# Shaping a minibinder against a phage endonuclease

Our target is an endonuclease, or possibly one domain of it, from an unclassified member of the Caudoviricetes, the tailed phages. The site spans helices, strands and loops, and mixes aromatic and aliphatic side chains with charged ones, many of them lysines.

Here is the target: MTELQLQSEIAVKHSQKYPEKWGQLFHISNERANRKQAYLAKSIGIVPGVADFIYLDKKFNAATEIKVDGSSHEIAKLKAQVRWGKVWEKMSKKNNWRMCFTSEQALNCYEGNFEGYTIKQVSRIIKNAKHKSITLRWQENF

And here is our starting design, a helical minibinder of 69 residues: SEKEKKMKALEEAVEILIFLYSQFEQNKAKRENEEAREVLGELAQGVLNFARELGDEEKAKVVEELMKQ

Predicted starting complex, target first:
Amino acid sequence: MTELQLQSEIAVKHSQKYPEKWGQLFHISNERANRKQAYLAKSIGIVPGVADFIYLDKKFNAATEIKVDGSSHEIAKLKAQVRWGKVWEKMSKKNNWRMCFTSEQALNCYEGNFEGYTIKQVSRIIKNAKHKSITLRWQENF
Amino acid sequence: SEKEKKMKALEEAVEILIFLYSQFEQNKAKRENEEAREVLGELAQGVLNFARELGDEEKAKVVEELMKQ
Repeated sequence: MTELQLQSEIAVKHSQKYPEKWGQLFHISNERANRKQAYLAKSIGIVPGVADFIYLDKKFNAATEIKVDGSSHEIAKLKAQVRWGKVWEKMSKKNNWRMCFTSEQALNCYEGNFEGYTIKQVSRIIKNAKHKSITLRWQENF
Repeated sequence: SEKEKKMKALEEAVEILIFLYSQFEQNKAKRENEEAREVLGELAQGVLNFARELGDEEKAKVVEELMKQ
């Protein structure tokens, strides 16, 4: 399963489970791919490391970065994602950022039951990395 | 410096708002979701307050223009 396939699964499952919440979940990566990204990037100030999904709700907001369990990732890209997540959480006390490895984890975040790695957890993983790339796994058994 | 860190955070927050509003404008169903519009406005107001506290009138004006959408 690719990251894009997992992201598509999240979007479909959320829209099926919560049709009344349509419009509150923003699929960021898919929107760029479908809307002539070069022009949009210049026009709208695309921020490196932006989360794959943003969920807006009166009670809380969630930004989720989606990873496939056991996939390899460049440390520089993970750092950009964490930096974006830090800004996101500074924008409002209601804002939460998580790195999610399953559609269930992502959906739980949009329900206010935050799962996945926090900024602190991903930052610790980055600090302990010995190479330019690491394998990310859900659960702390690296 | 502390002010430079706050100015950088403000810049990135404004860029996130620009991005969210553009996504909102490009999807009619999202534009019609009143809860998402209200929440986005609340985020923008917080960033606007931050810009004004720092005395950054240029970024405050950008945020004000976004909120008129």

Every structure and every effect on binding we discuss is computed, not measured. Edits always refer to the binder, and each design is compared with the best so far, which we call the parent sequence.

## 1. K30V and V39A

We begin with K30V and V39A, and the binder is predicted to perform like the parent sequence. In helix 2, valine at 30 still meets target G23 and F26 but gives up lysine's hydrogen bond to the target L25 backbone. In helix 3, alanine at 39 keeps target L56 and D57 and loses K58. Those lost contacts seem dispensable, but we keep neither edit.

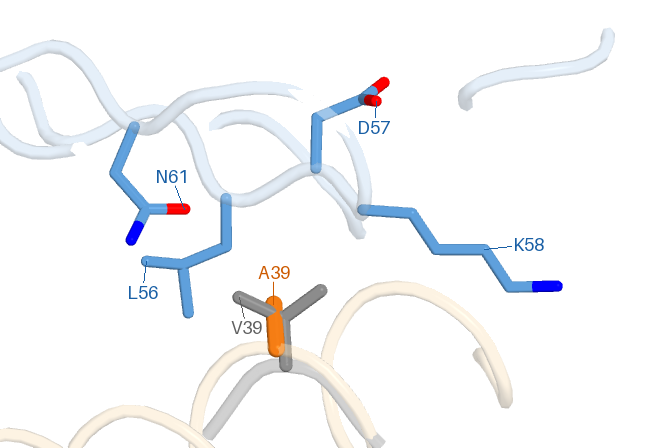
V39A is shown with the old side chain in gray, the new one in orange, and target L56, D57, K58 and N61 in blue. These views use one predicted model apiece and draw its polar contacts as dashes; the discussion ignores those that don't recur across predictions.

## 2. Q23R and A36M

With Q23R and A36M, the modelled grip on the target is no tighter or looser than before. Arginine in helix 1 adds a salt bridge to target E31, and methionine in helix 3 reaches past target Q24 to F26 and L56. Losses elsewhere, including binder K30's hydrogen bond, may offset those gains. The parent sequence stays.

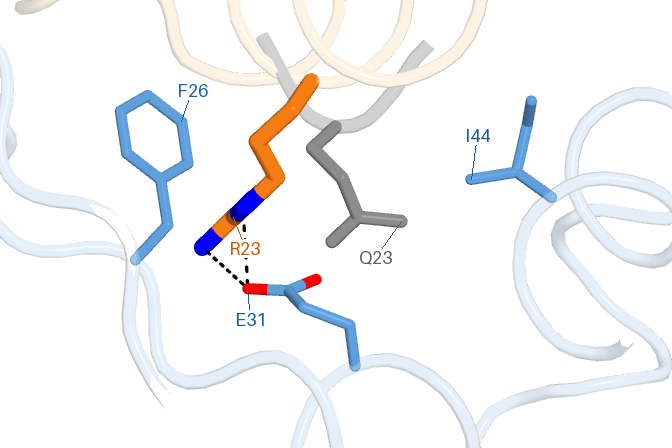
Q23R appears beside target F26, E31 and I44.

## 3. N33Y

When N33Y is introduced, the predicted complex is weaker. The asparagine sits in a binder loop, where it hydrogen-bonds to the backbone of target W22 and rests against G23. Tyrosine finds no lasting partner. Binder E32 picks up target E20 and K21, but binder A29 loses target W22, and binder K30 loses target L25 and F26. The bulky ring probably unsettles this stretch, and we leave it behind.

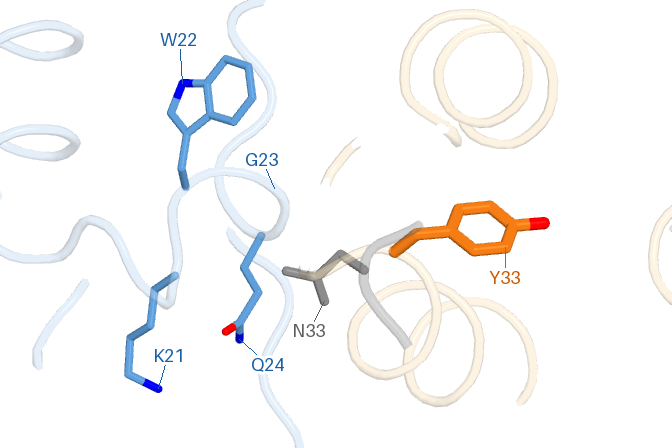
N33Y is drawn with target K21, W22, G23 and Q24.

## 4. L40P

In silico, L40P should sharply lower affinity for the target. Leucine only grazes target L56, and proline actually makes fuller contact with it. But the binder shifts on the target, with binder A29 leaving target W22 and binder K30 leaving target G23 and L25. Proline lacks the backbone amide hydrogen that a helix relies on, so a distorted helix 3 is the likely cause. We retain leucine.

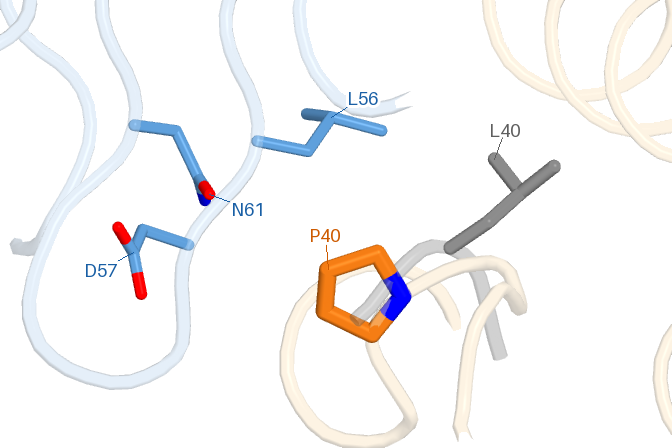
L40P is shown near target L56, D57 and N61.

## 5. S22W

Relative to the parent sequence, S22W is predicted to be neutral for binding. The serine in helix 1 has no stable contact, while tryptophan lies against target L40. So an added hydrophobic contact need not make a better design, and serine stays.

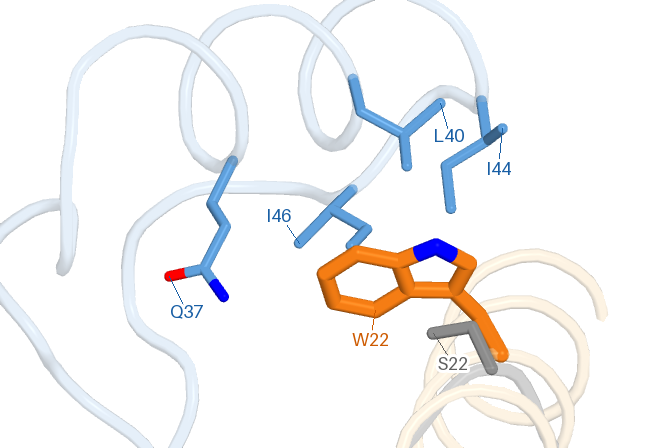
S22W appears with target Q37, L40, I44 and I46.

## 6. Q23V

Next comes Q23V, and the modelled binder performs on a par with the parent sequence. Valine touches target F26 and E31, just as glutamine does, which suggests that the amide contributes little here. We do not carry the edit forward.

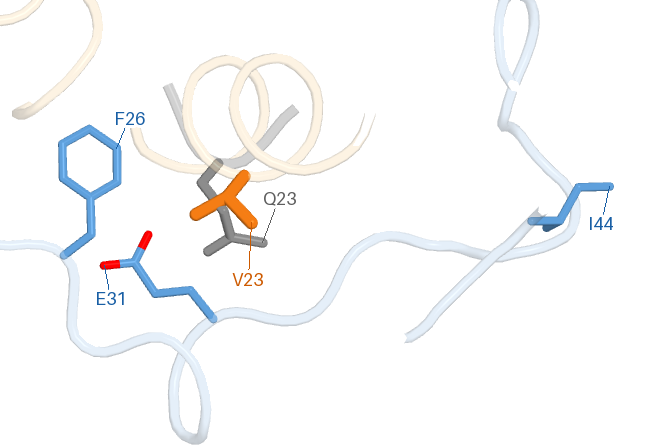
Q23V is drawn beside target F26, E31 and I44.

## 7. A36T

The A36T variant's predicted grip is tighter than before. Alanine in helix 3 rests against target Q24, whereas threonine hydrogen-bonds to the backbone of target G23 and touches the ring of F26. Think of threonine's two parts: a hydroxyl for a polar backbone and a methyl for an aromatic surface. Methionine also reaches F26 in design 2, without a net gain, so the hydrogen bond may be the difference, although the second edit there clouds the comparison. A36T joins the parent sequence.

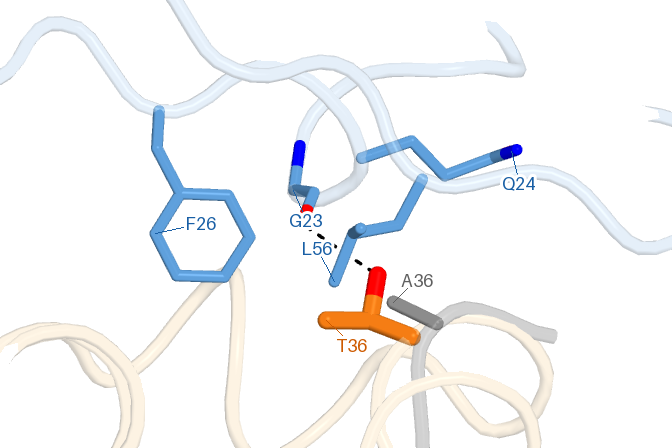
A36T is shown among target G23, Q24, F26 and L56.

## 8. A13M

When A13M goes in, the computed complex is tighter. Alanine in helix 1 reaches only target M91, while methionine extends to K90 as well. Binder E12 loses its salt bridge to target R83, and binder V47 loses target M91. Presumably the longer side chain more than compensates by covering nonpolar surface, which even a lysine offers along its stem. We carry A13M forward with A36T.

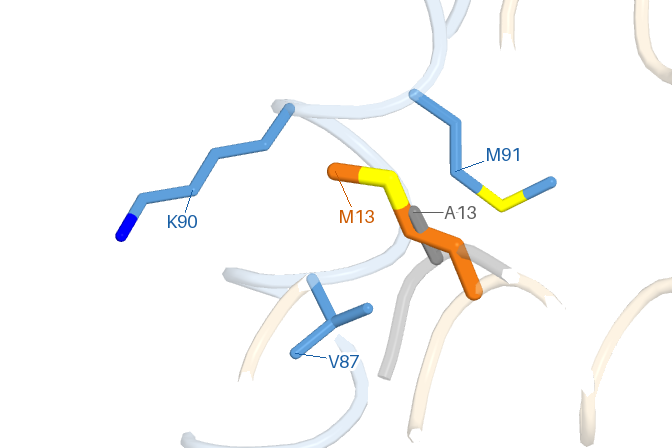
A13M appears beside target V87, K90 and M91.

## 9. I16L

By computation, I16L should leave affinity about where it is. Isoleucine in helix 1 nestles among target W84, V87, W88 and M91, and leucine keeps all but V87. Binder M13 takes up that contact and E15 gains target V47, while binder L17 and L20 lose target M91 and I54, respectively. This hydrophobic patch seems to accommodate either shape, and we stay with isoleucine.

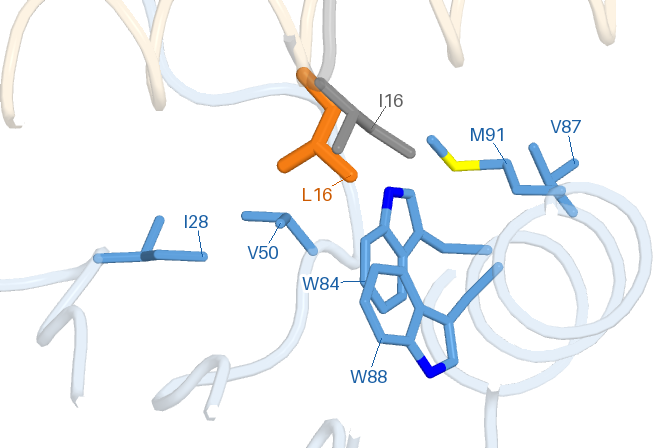
I16L is drawn with target residues including W84, V87, W88 and M91.

## 10. Q69R

Q69R is expected to be neutral for binding, compared with the parent sequence. This is the binder's C-terminal residue, and neither side chain holds on to the target. Contacts change far away: binder E12 regains its salt bridge to target R83, for instance, while binder K8 brings a like charge near that arginine. The parent sequence is unchanged.

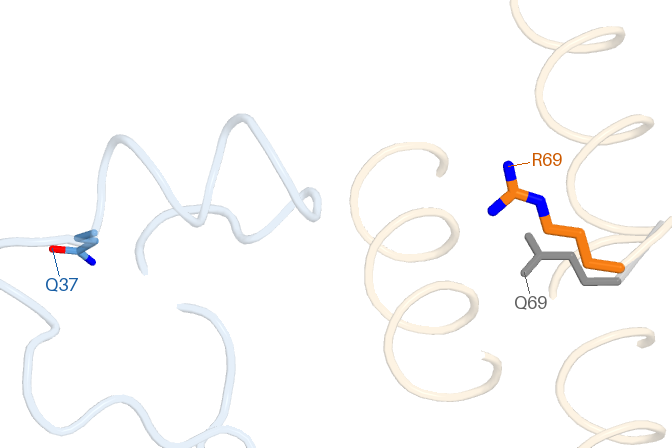
Q69R is shown with target Q37.

## 11. I18V and N33S

Taking I18V and N33S together, we get a binder predicted to match the parent sequence. Valine in helix 1 preserves the contact with target I44. In this parent, binder N33 only brushes target E20, G23 and Q24, and serine settles against G23. Set beside the tyrosine result, this suggests that the loop tolerates a small polar residue more readily than a large ring. Neither edit is kept.

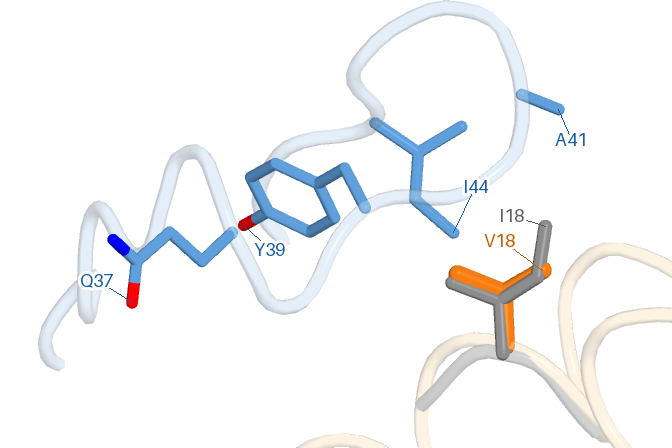
I18V appears near target Q37, Y39, A41 and I44.

## 12. A9L and F19V

With A9L and F19V, both in helix 1, the modelled grip is tighter than before. Alanine at 9 hardly reaches target V87, but leucine lies against both V87 and K90. At 19, valine maintains phenylalanine's contact with target I28. Binder Q23 now touches I28 too and hydrogen-bonds to the target H27 backbone, and binder E12 recovers its salt bridge to target R83.

Leucine may add useful coverage, and the smaller valine may let its neighbours approach the target strand. We cannot separate their contributions, and both enter the parent sequence.

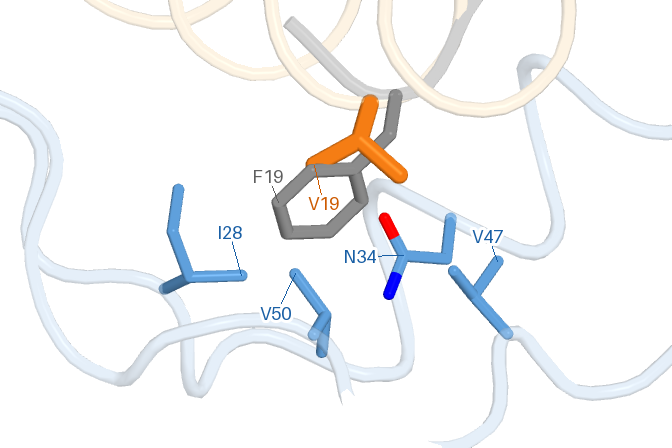
F19V is drawn with target I28, N34, V47 and V50.

## 13. L17R and E25Y

When L17R and E25Y are introduced, the predicted complex is weaker. In the parent's helix 1, L17 leans on target M91, while E25 forms a salt bridge with target K36 and a hydrogen bond with Q37. Neither replacement sustains a contact. Arginine is plausibly a poor partner for methionine, and tyrosine has no negative charge to offer lysine. Either or both could be responsible, and we drop the pair.

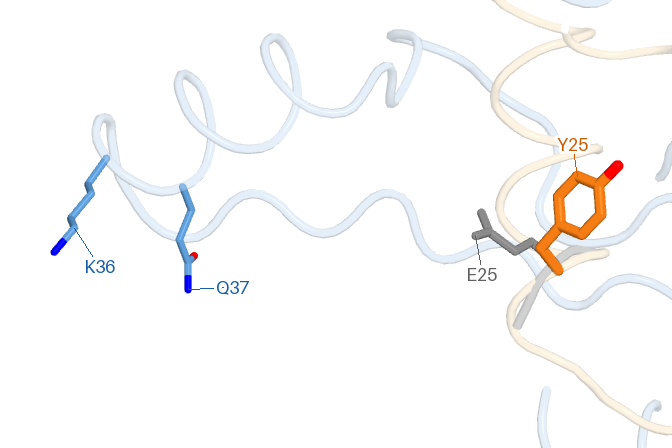
E25Y is shown beside target K36 and Q37.

## 14. Q23V

In silico, Q23V on the present parent should not alter affinity. Glutamine now touches target F26 and I28 and hydrogen-bonds to the H27 backbone, whereas valine retains only F26. Binder E25's salt bridge to target K36 also disappears. Apparently these extra contacts are not essential, but with nothing gained, glutamine stays.

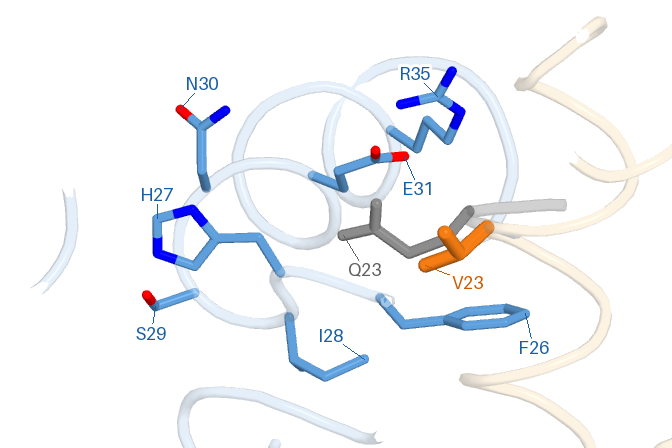
Q23V appears with target residues including F26, H27, I28 and E31.

## 15. M13Y

Against the parent sequence, M13Y is predicted to be neutral for binding. Tyrosine keeps methionine's contacts with target K90 and M91, adding V87 and a hydrogen bond to the K90 backbone. Meanwhile, binder I16 loses target V87, binder L43 trades target W88 for M91, and binder E25 loses its salt bridge. The changes may simply balance, and we keep methionine.

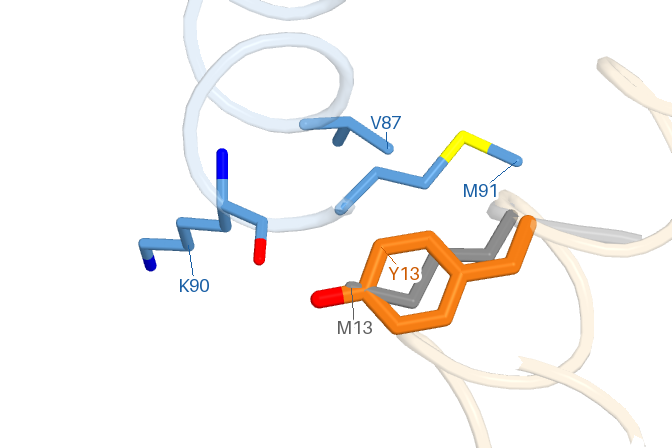
M13Y is drawn beside target V87, K90 and M91.

## 16. L9M

With L9M, the binder is expected to perform like the parent sequence. Leucine touches target V87 and K90, while methionine holds only K90, and binder E25 again loses its salt bridge to target K36. A nonpolar side chain long enough to reach K90 may be sufficient here. Leucine stays.

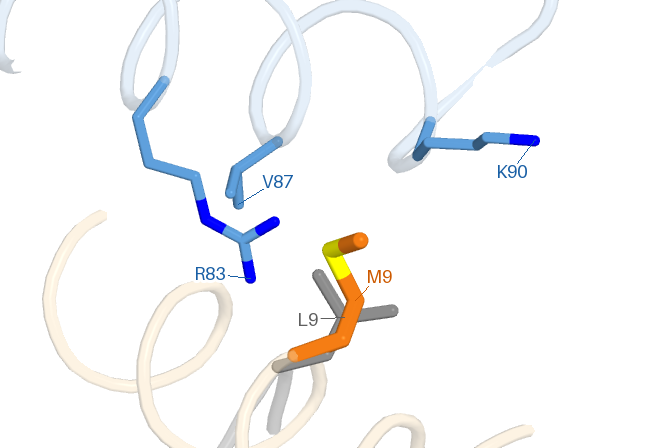
L9M is shown near target R83, V87 and K90.

## What this target wants from a binder

The best design of the series carries A9L, A13M, F19V and A36T: SEKEKKMKLLEEMVEILIVLYSQFEQNKAKRENEETREVLGELAQGVLNFARELGDEEKAKVVEELMKQ

It is predicted to bind far better than the starting design, and its interface is modelled with confidence.

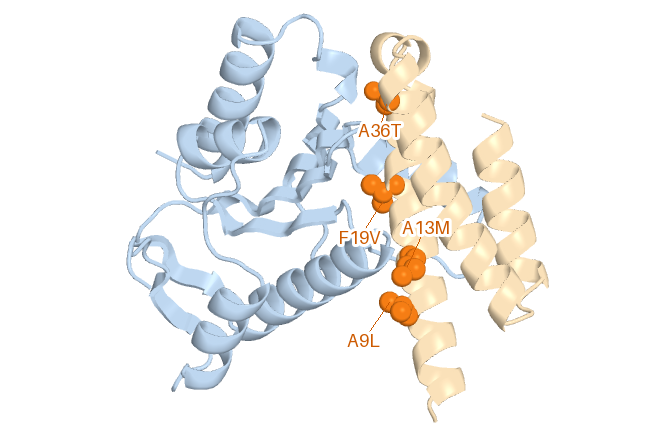
The whole final complex shows the target in pale blue and the binder in pale orange, with side chains that differ from the start as orange spheres.

So what do the predictions favor? First, they favor a hydrophobic face on binder helix 1, where L9, M13, I16 and L17 cover target W84, V87, W88, K90 and M91. Position 13 does better with a side chain that reaches target K90, and methionine and tyrosine serve about equally. Position 9 accepts leucine or methionine, and 16 accepts isoleucine or leucine. Further along, binder V19 and L20 meet the target strands at I28, F26 and I54, though the gain with V19 is seen only together with L9.

Second, they favor threonine at binder position 36, where it can engage both the target G23 backbone and the F26 ring. Binder V39, L40 and L43 continue the nonpolar surface toward target L56 and W88. Binder E12, E25, E38 and E42 complement target R83, K36, K58 and K94, respectively, although the bridges from E12 and E25 can go without a net predicted penalty, and the other two are untested.

Finally, the predictions argue against proline at binder position 40, tyrosine in the loop at 33, and the combination of L17R and E25Y. The edits tried at binder positions 22, 23 and 69 make little difference. And since a new contact often comes with a loss elsewhere, judge each edit by what happens across the whole interface.